# Tuning a minibinder against a prolyl isomerase

The target was a eukaryotic peptidyl-prolyl cis-trans isomerase, possibly one domain of a larger protein: MGDQLPPGWVKNISKSTGKEYYFNTETQESRWTVPTEEEARSARSNQTSQVRASHILAKHRDSRRPSSWRQENITRSKDEALAIIEGYRKQIENGDATFEQIASKYSDCSSAHKGGDLGFFGRGQMQKAFEDVAFGMTTGEISEPFFTESGCHIVLRTG

The starting design was an 80-residue minibinder: DEVEELLEIHRDQLFGMDDGADQFDYYDAFDDALGELKDFMNREGVSRREQRRYAARLFEIVMEAIARKRRRAAARRRRQ

The site included a largely hydrophobic pocket lined by target H55, C109, L118, M126, F130 and H153, beside a basic patch of K59, R64 and R65. The binder's second helix lay across both, while its third helix reached target K114 and F120.

All structures and changes in binding described here were computed, not measured. Each design was made from the best one so far, the parent sequence, and compared with it.

## Design 1: D28Y

Binder D28, in the second helix, formed a salt bridge with target K59 and lay against target R65, with a backbone hydrogen bond to it. With tyrosine there, computed binding fell sharply. No reliable pose emerged, but losing a negative charge beside the basic patch was a plausible cause.

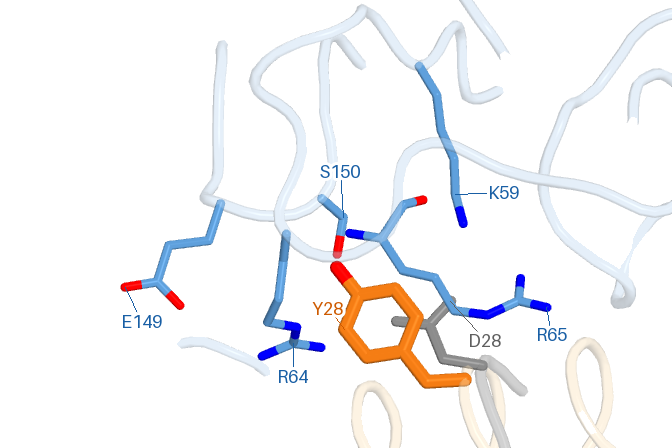
D28Y laid onto the parent's pose, with the old side chain in gray, the new one in orange, and target residues including K59, R64 and R65 in blue. Each close-up shows one of several predicted models, with close polar atoms joined by dashes; the text follows the consensus of the predictions, so the two can differ.

## Design 2: D31K + R70M

Binder D31 paired with target R65 and hydrogen-bonded to target S110, while binder R70, in the third helix, bonded to the backbone of target F120. The design badly underperformed in silico and could not be placed with confidence. Lysine may have repelled the basic patch, and methionine could not supply arginine's hydrogen bond.

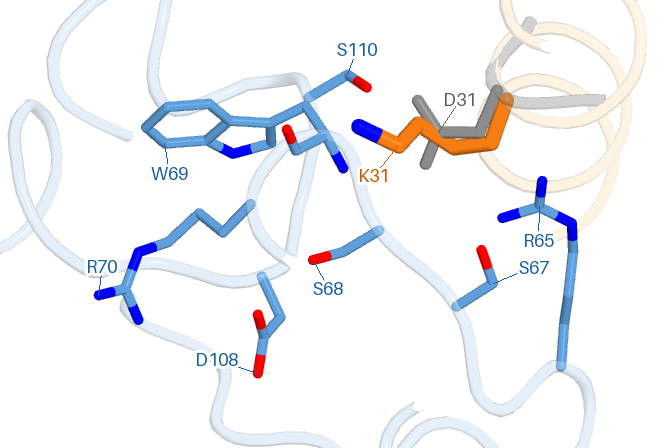
D31K overlaid on the parent's pose, near target R65, S68 and S110.

## Design 3: D22E + R77V

Binder D22, in the loop before the second helix, made a salt bridge with target R64 and touched target M126. Binder R77 had no lasting contact. The pair was predicted to destabilize the complex. Glutamate kept the charge, so its extra length may have mattered, but the pose was uncertain and R77V could also have contributed.

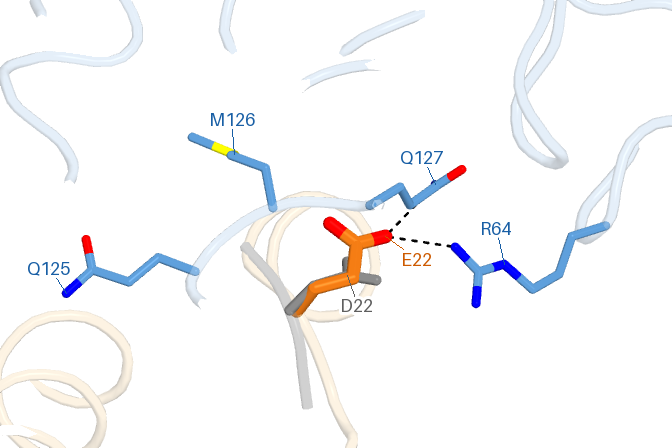
D22E with target R64, Q125, M126 and Q127.

## Design 4: D31P + D32R

Binder D31 and D32 both formed salt bridges with target R65. Replacing them sent computed binding steeply down and left no dependable pose. Proline probably disturbed the helix, and arginine would have faced a like charge.

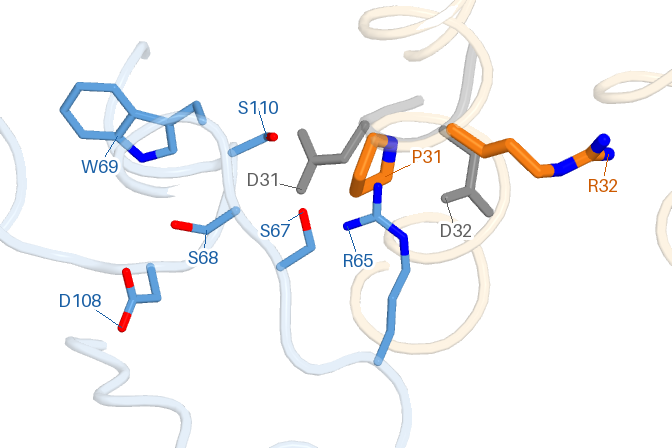
D31P + D32R superimposed on the parent's pose, beside target R65, S68 and S110.

## Design 5: G35R + R71Q

Neither binder G35, in the second helix, nor R71, in the third, touched the target consistently. This design outperformed the parent sequence in silico by a wide margin and took its place.

The new R35 hydrogen-bonded to the backbone of target S68 and rested against target E72, despite sitting near the positive target R65. Binder Q71 found no regular partner. Reaching this target loop, and replacing a flexible glycine within a helix, could explain the gain, although neither substitution was tested alone.

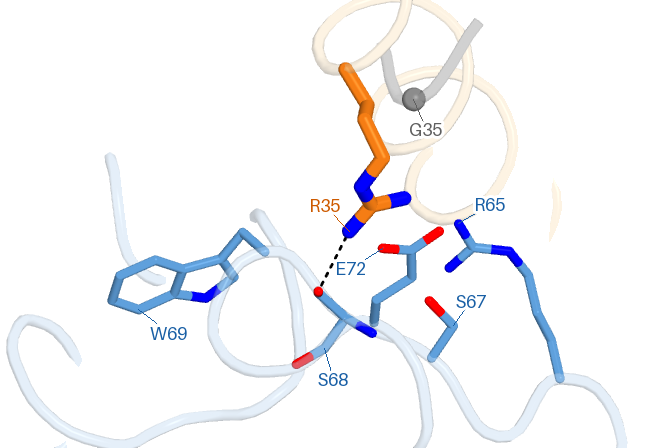
G35R with target R65, S68, W69 and E72.

## Design 6: D25E + A73V

Binder D25 formed a salt bridge with target R64, whereas binder A73, in the third helix, made no persistent contact. Computed binding went up, and both substitutions were carried forward.

E25 leaned on target R64 without the salt bridge, and V73 settled against target G124 and Q125. Binder R70 gained a hydrogen bond to the backbone of target L118 as binder Q23 lost its own, and binder D28 lost its backbone bond to target R65. The valine's added packing may have outweighed the losses.

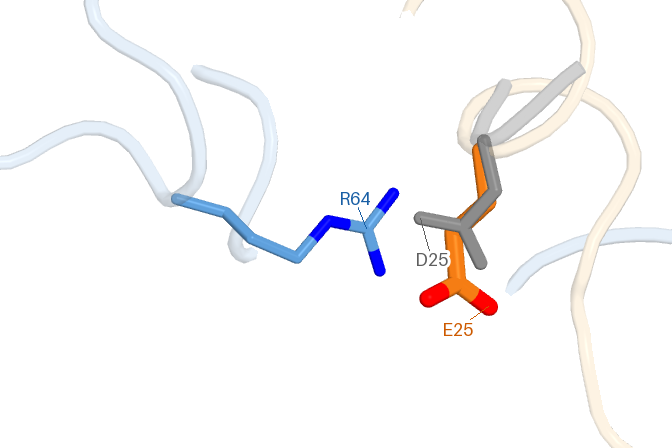
D25E beside target R64.

## Design 7: E25D + V73N

Binder E25, which lay against target R64, reverted to aspartate, and V73, which touched target G124 and Q125, became asparagine. The result underperformed in silico.

D25 recovered its salt bridge, binder D28 regained its backbone bond, and N73 hydrogen-bonded to the backbone of target G124. These polar contacts apparently did not make up for losing valine or glutamate, whose effects remained entangled.

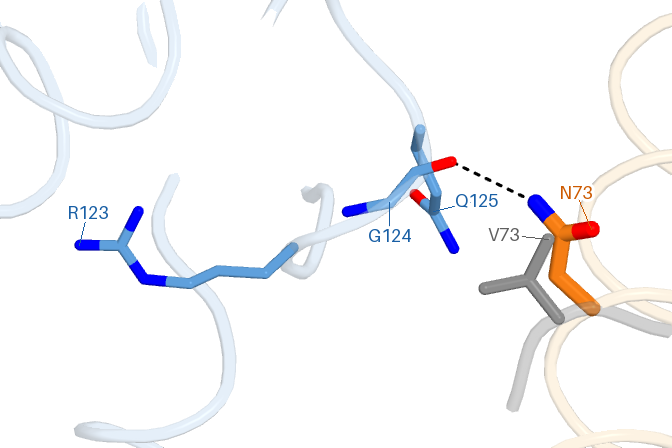
V73N with target R123, G124 and Q125.

## Design 8: D22T + F30Y

Binder D22 paired with target R64 and touched target M126 and Q127, while binder F30, in the second helix, rested on target S110. Computed binding went down.

T22 and Y30 kept the packing, but the salt bridge disappeared and binder F24 lost touch with target Q127. The missing charge was a reasonable suspect, though this pair alone could not establish it.

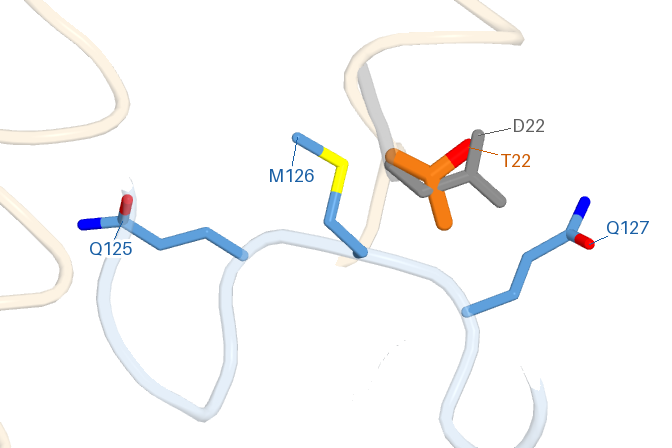
D22T near target Q125, M126 and Q127, with the parent laid onto the new pose.

## Design 9: Q23N + F24W

At the start of the second helix, binder Q23 shared a backbone hydrogen bond with target Q125 and touched target M126. Binder F24 filled the hydrophobic pocket. The substitutions were predicted to destabilize the complex severely, and no trustworthy pose was found. Tryptophan may have been too large for the pocket, with asparagine's share unknown.

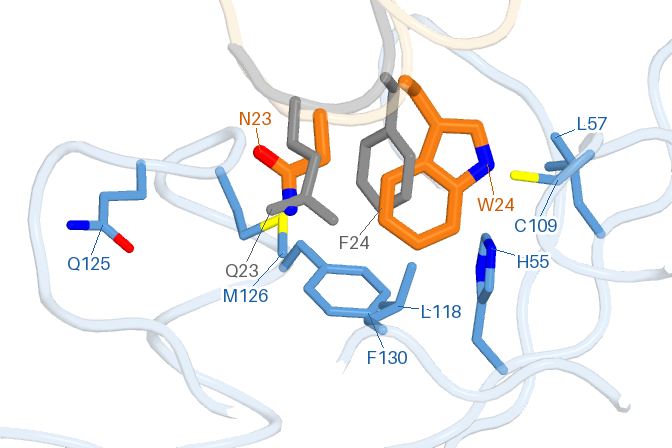
Q23N + F24W laid onto the parent's pose, among target H55, L118, Q125, M126 and F130.

## Design 10: D28M

In the current parent sequence, binder D28 formed salt bridges with target K59 and R65. Methionine underperformed heavily in silico, leaving the binder's placement unresolved. Since a flexible neutral side chain fared as poorly as tyrosine, the position probably needed its carboxylate.

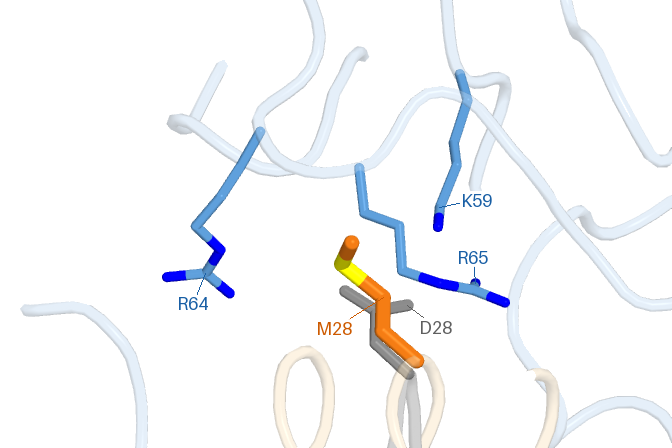
D28M overlaid on the parent's pose, with target K59, R64 and R65.

## Design 11: F30Y

Binder F30, lying against target S110, was now changed alone. Computed binding stayed about level, and the parent sequence was kept. Y30 made the same contact, so its hydroxyl seemed to add little. This also pointed to D22T as the source of the decline in design 8.

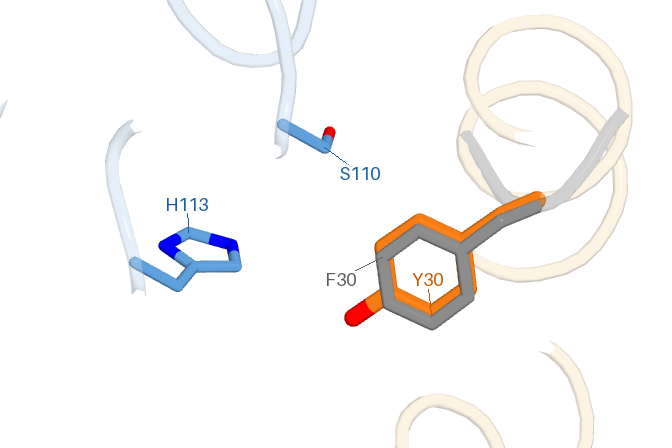
F30Y with target S110 and H113.

## Design 12: D22P + F24T

These substitutions replaced binder D22, the partner of target R64, and binder F24, the ring in the pocket. A large drop in computed binding followed, with no credible pose. Threonine was probably too small and polar to fill the pocket, while proline removed a charge and constrained the loop. Either could have been costly.

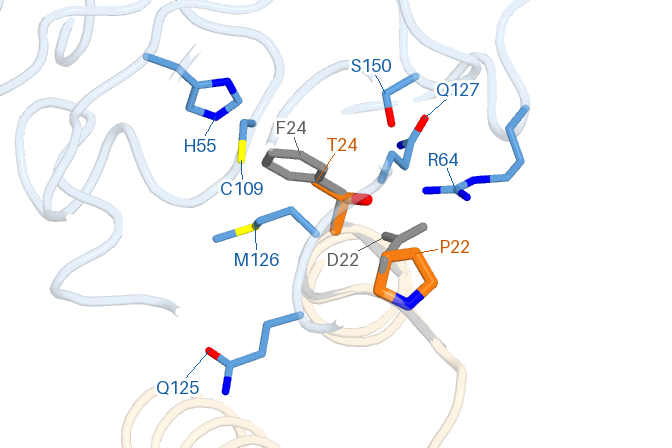
D22P + F24T set onto the parent's pose, near target H55, R64, C109 and M126.

## Design 13: F30Y + D32E

Binder F30 touched target S110, and binder D32 both lay against target R65 and paired with its charge. The design roughly matched the parent sequence in silico and was not adopted.

Y30 kept its contact and E32 kept the salt bridge. Binder D31 traded its hydrogen bond to target S110 for packing against target R65 and S68. Position 32 apparently tolerated a longer acid.

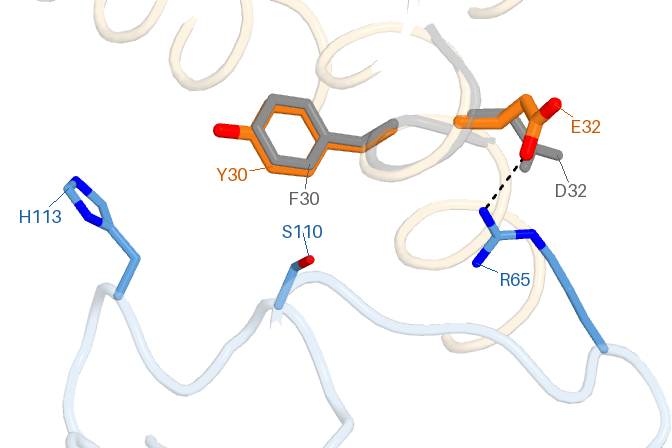
F30Y + D32E with target R65, S110 and H113.

## Design 14: F24H

Binder F24 sat among target H55, C109, L118, M126, Q127, F130 and H153. Histidine alone was predicted to destabilize the complex greatly, and its contacts could not be assigned reliably. Its smaller, more polar ring likely suited the pocket poorly. Together with the tryptophan and threonine designs, this suggested that both shape and hydrophobicity mattered.

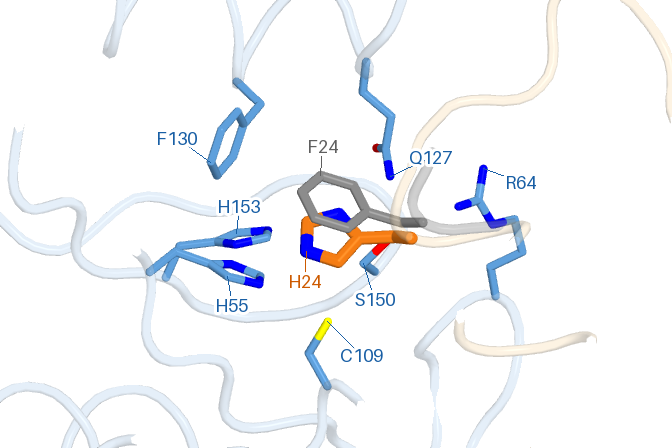
F24H superimposed on the parent's pose, among target H55, C109, F130 and H153.

## Design 15: Q23T

Binder Q23 held target Q125 backbone to backbone and lay against target M126. Threonine was predicted to stabilize the complex, and this design became the parent sequence.

T23 preserved both contacts and added a hydrogen bond to the backbone of target Q125. Its short side chain probably held a hydroxyl within reach, with less flexibility to give up than glutamine.

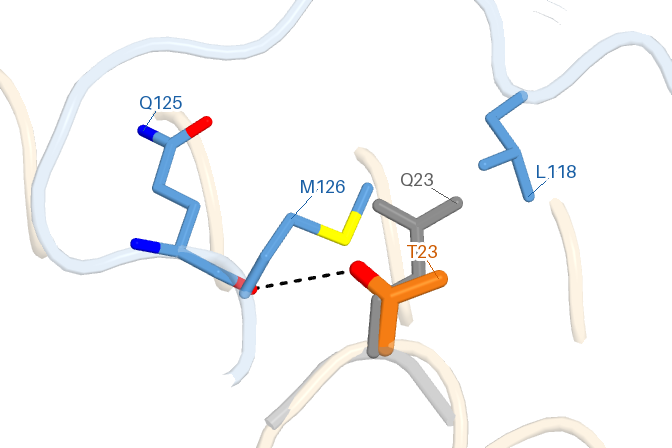
Q23T with target L118, Q125 and M126.

## Design 16: F30Y

In the new parent sequence, binder F30 still rested on target S110. Tyrosine left computed binding essentially unchanged and was not retained. The contact persisted, again suggesting that either ring would serve.

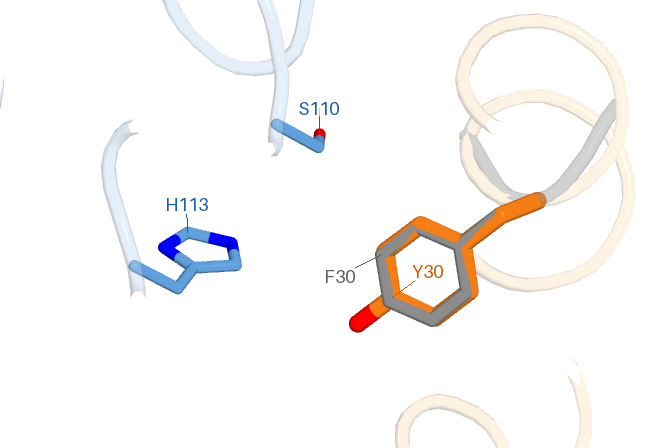
F30Y beside target S110 and H113.

## The best design and what the predictions favored

Design 15 was the best overall and far outperformed the starting design in silico, with a confidently predicted interface. It carried Q23T + D25E + G35R + R71Q + A73V.

Final sequence: DEVEELLEIHRDQLFGMDDGADTFEYYDAFDDALRELKDFMNREGVSRREQRRYAARLFEIVMEAIARKRQRVAARRRRQ

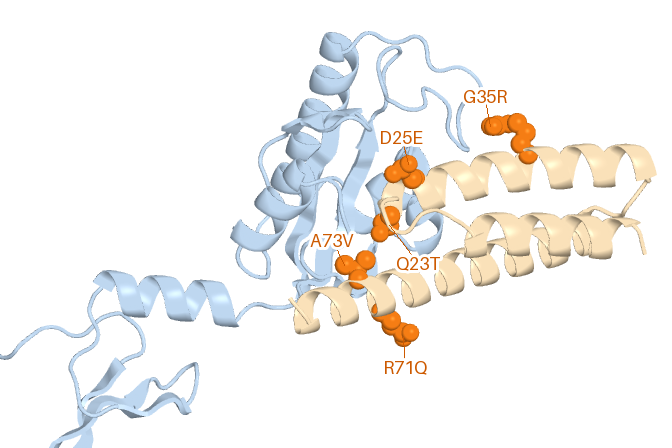
The final complex, with the target in pale blue, the binder in pale orange, and side chains that differ from the start as orange spheres.

The predictions favored a hydrophobic anchor flanked by acids. Phenylalanine at binder position 24 filled the pocket, and threonine at 23 bonded to the neighboring target backbone. Aspartates at binder positions 22, 28 and 31, with either acid at 32, complemented target K59, R64 and R65. The evidence was clearest at 23, 24 and 28, each of which was changed alone.

Around that core, the favored binder had arginine at 35 reaching target S68 and E72, glutamate at 25 against target R64, valine at 73 against target G124 and Q125, and arginine at 70 bonding to the target backbone. Support for these came only from paired substitutions. Binder position 30 accepted phenylalanine or tyrosine.

The predictions argued against a polar or differently sized anchor and against neutral residues at binder positions 22 and 28. More tentatively, they disfavored positive charges at 31 or 32 and proline within the second helix.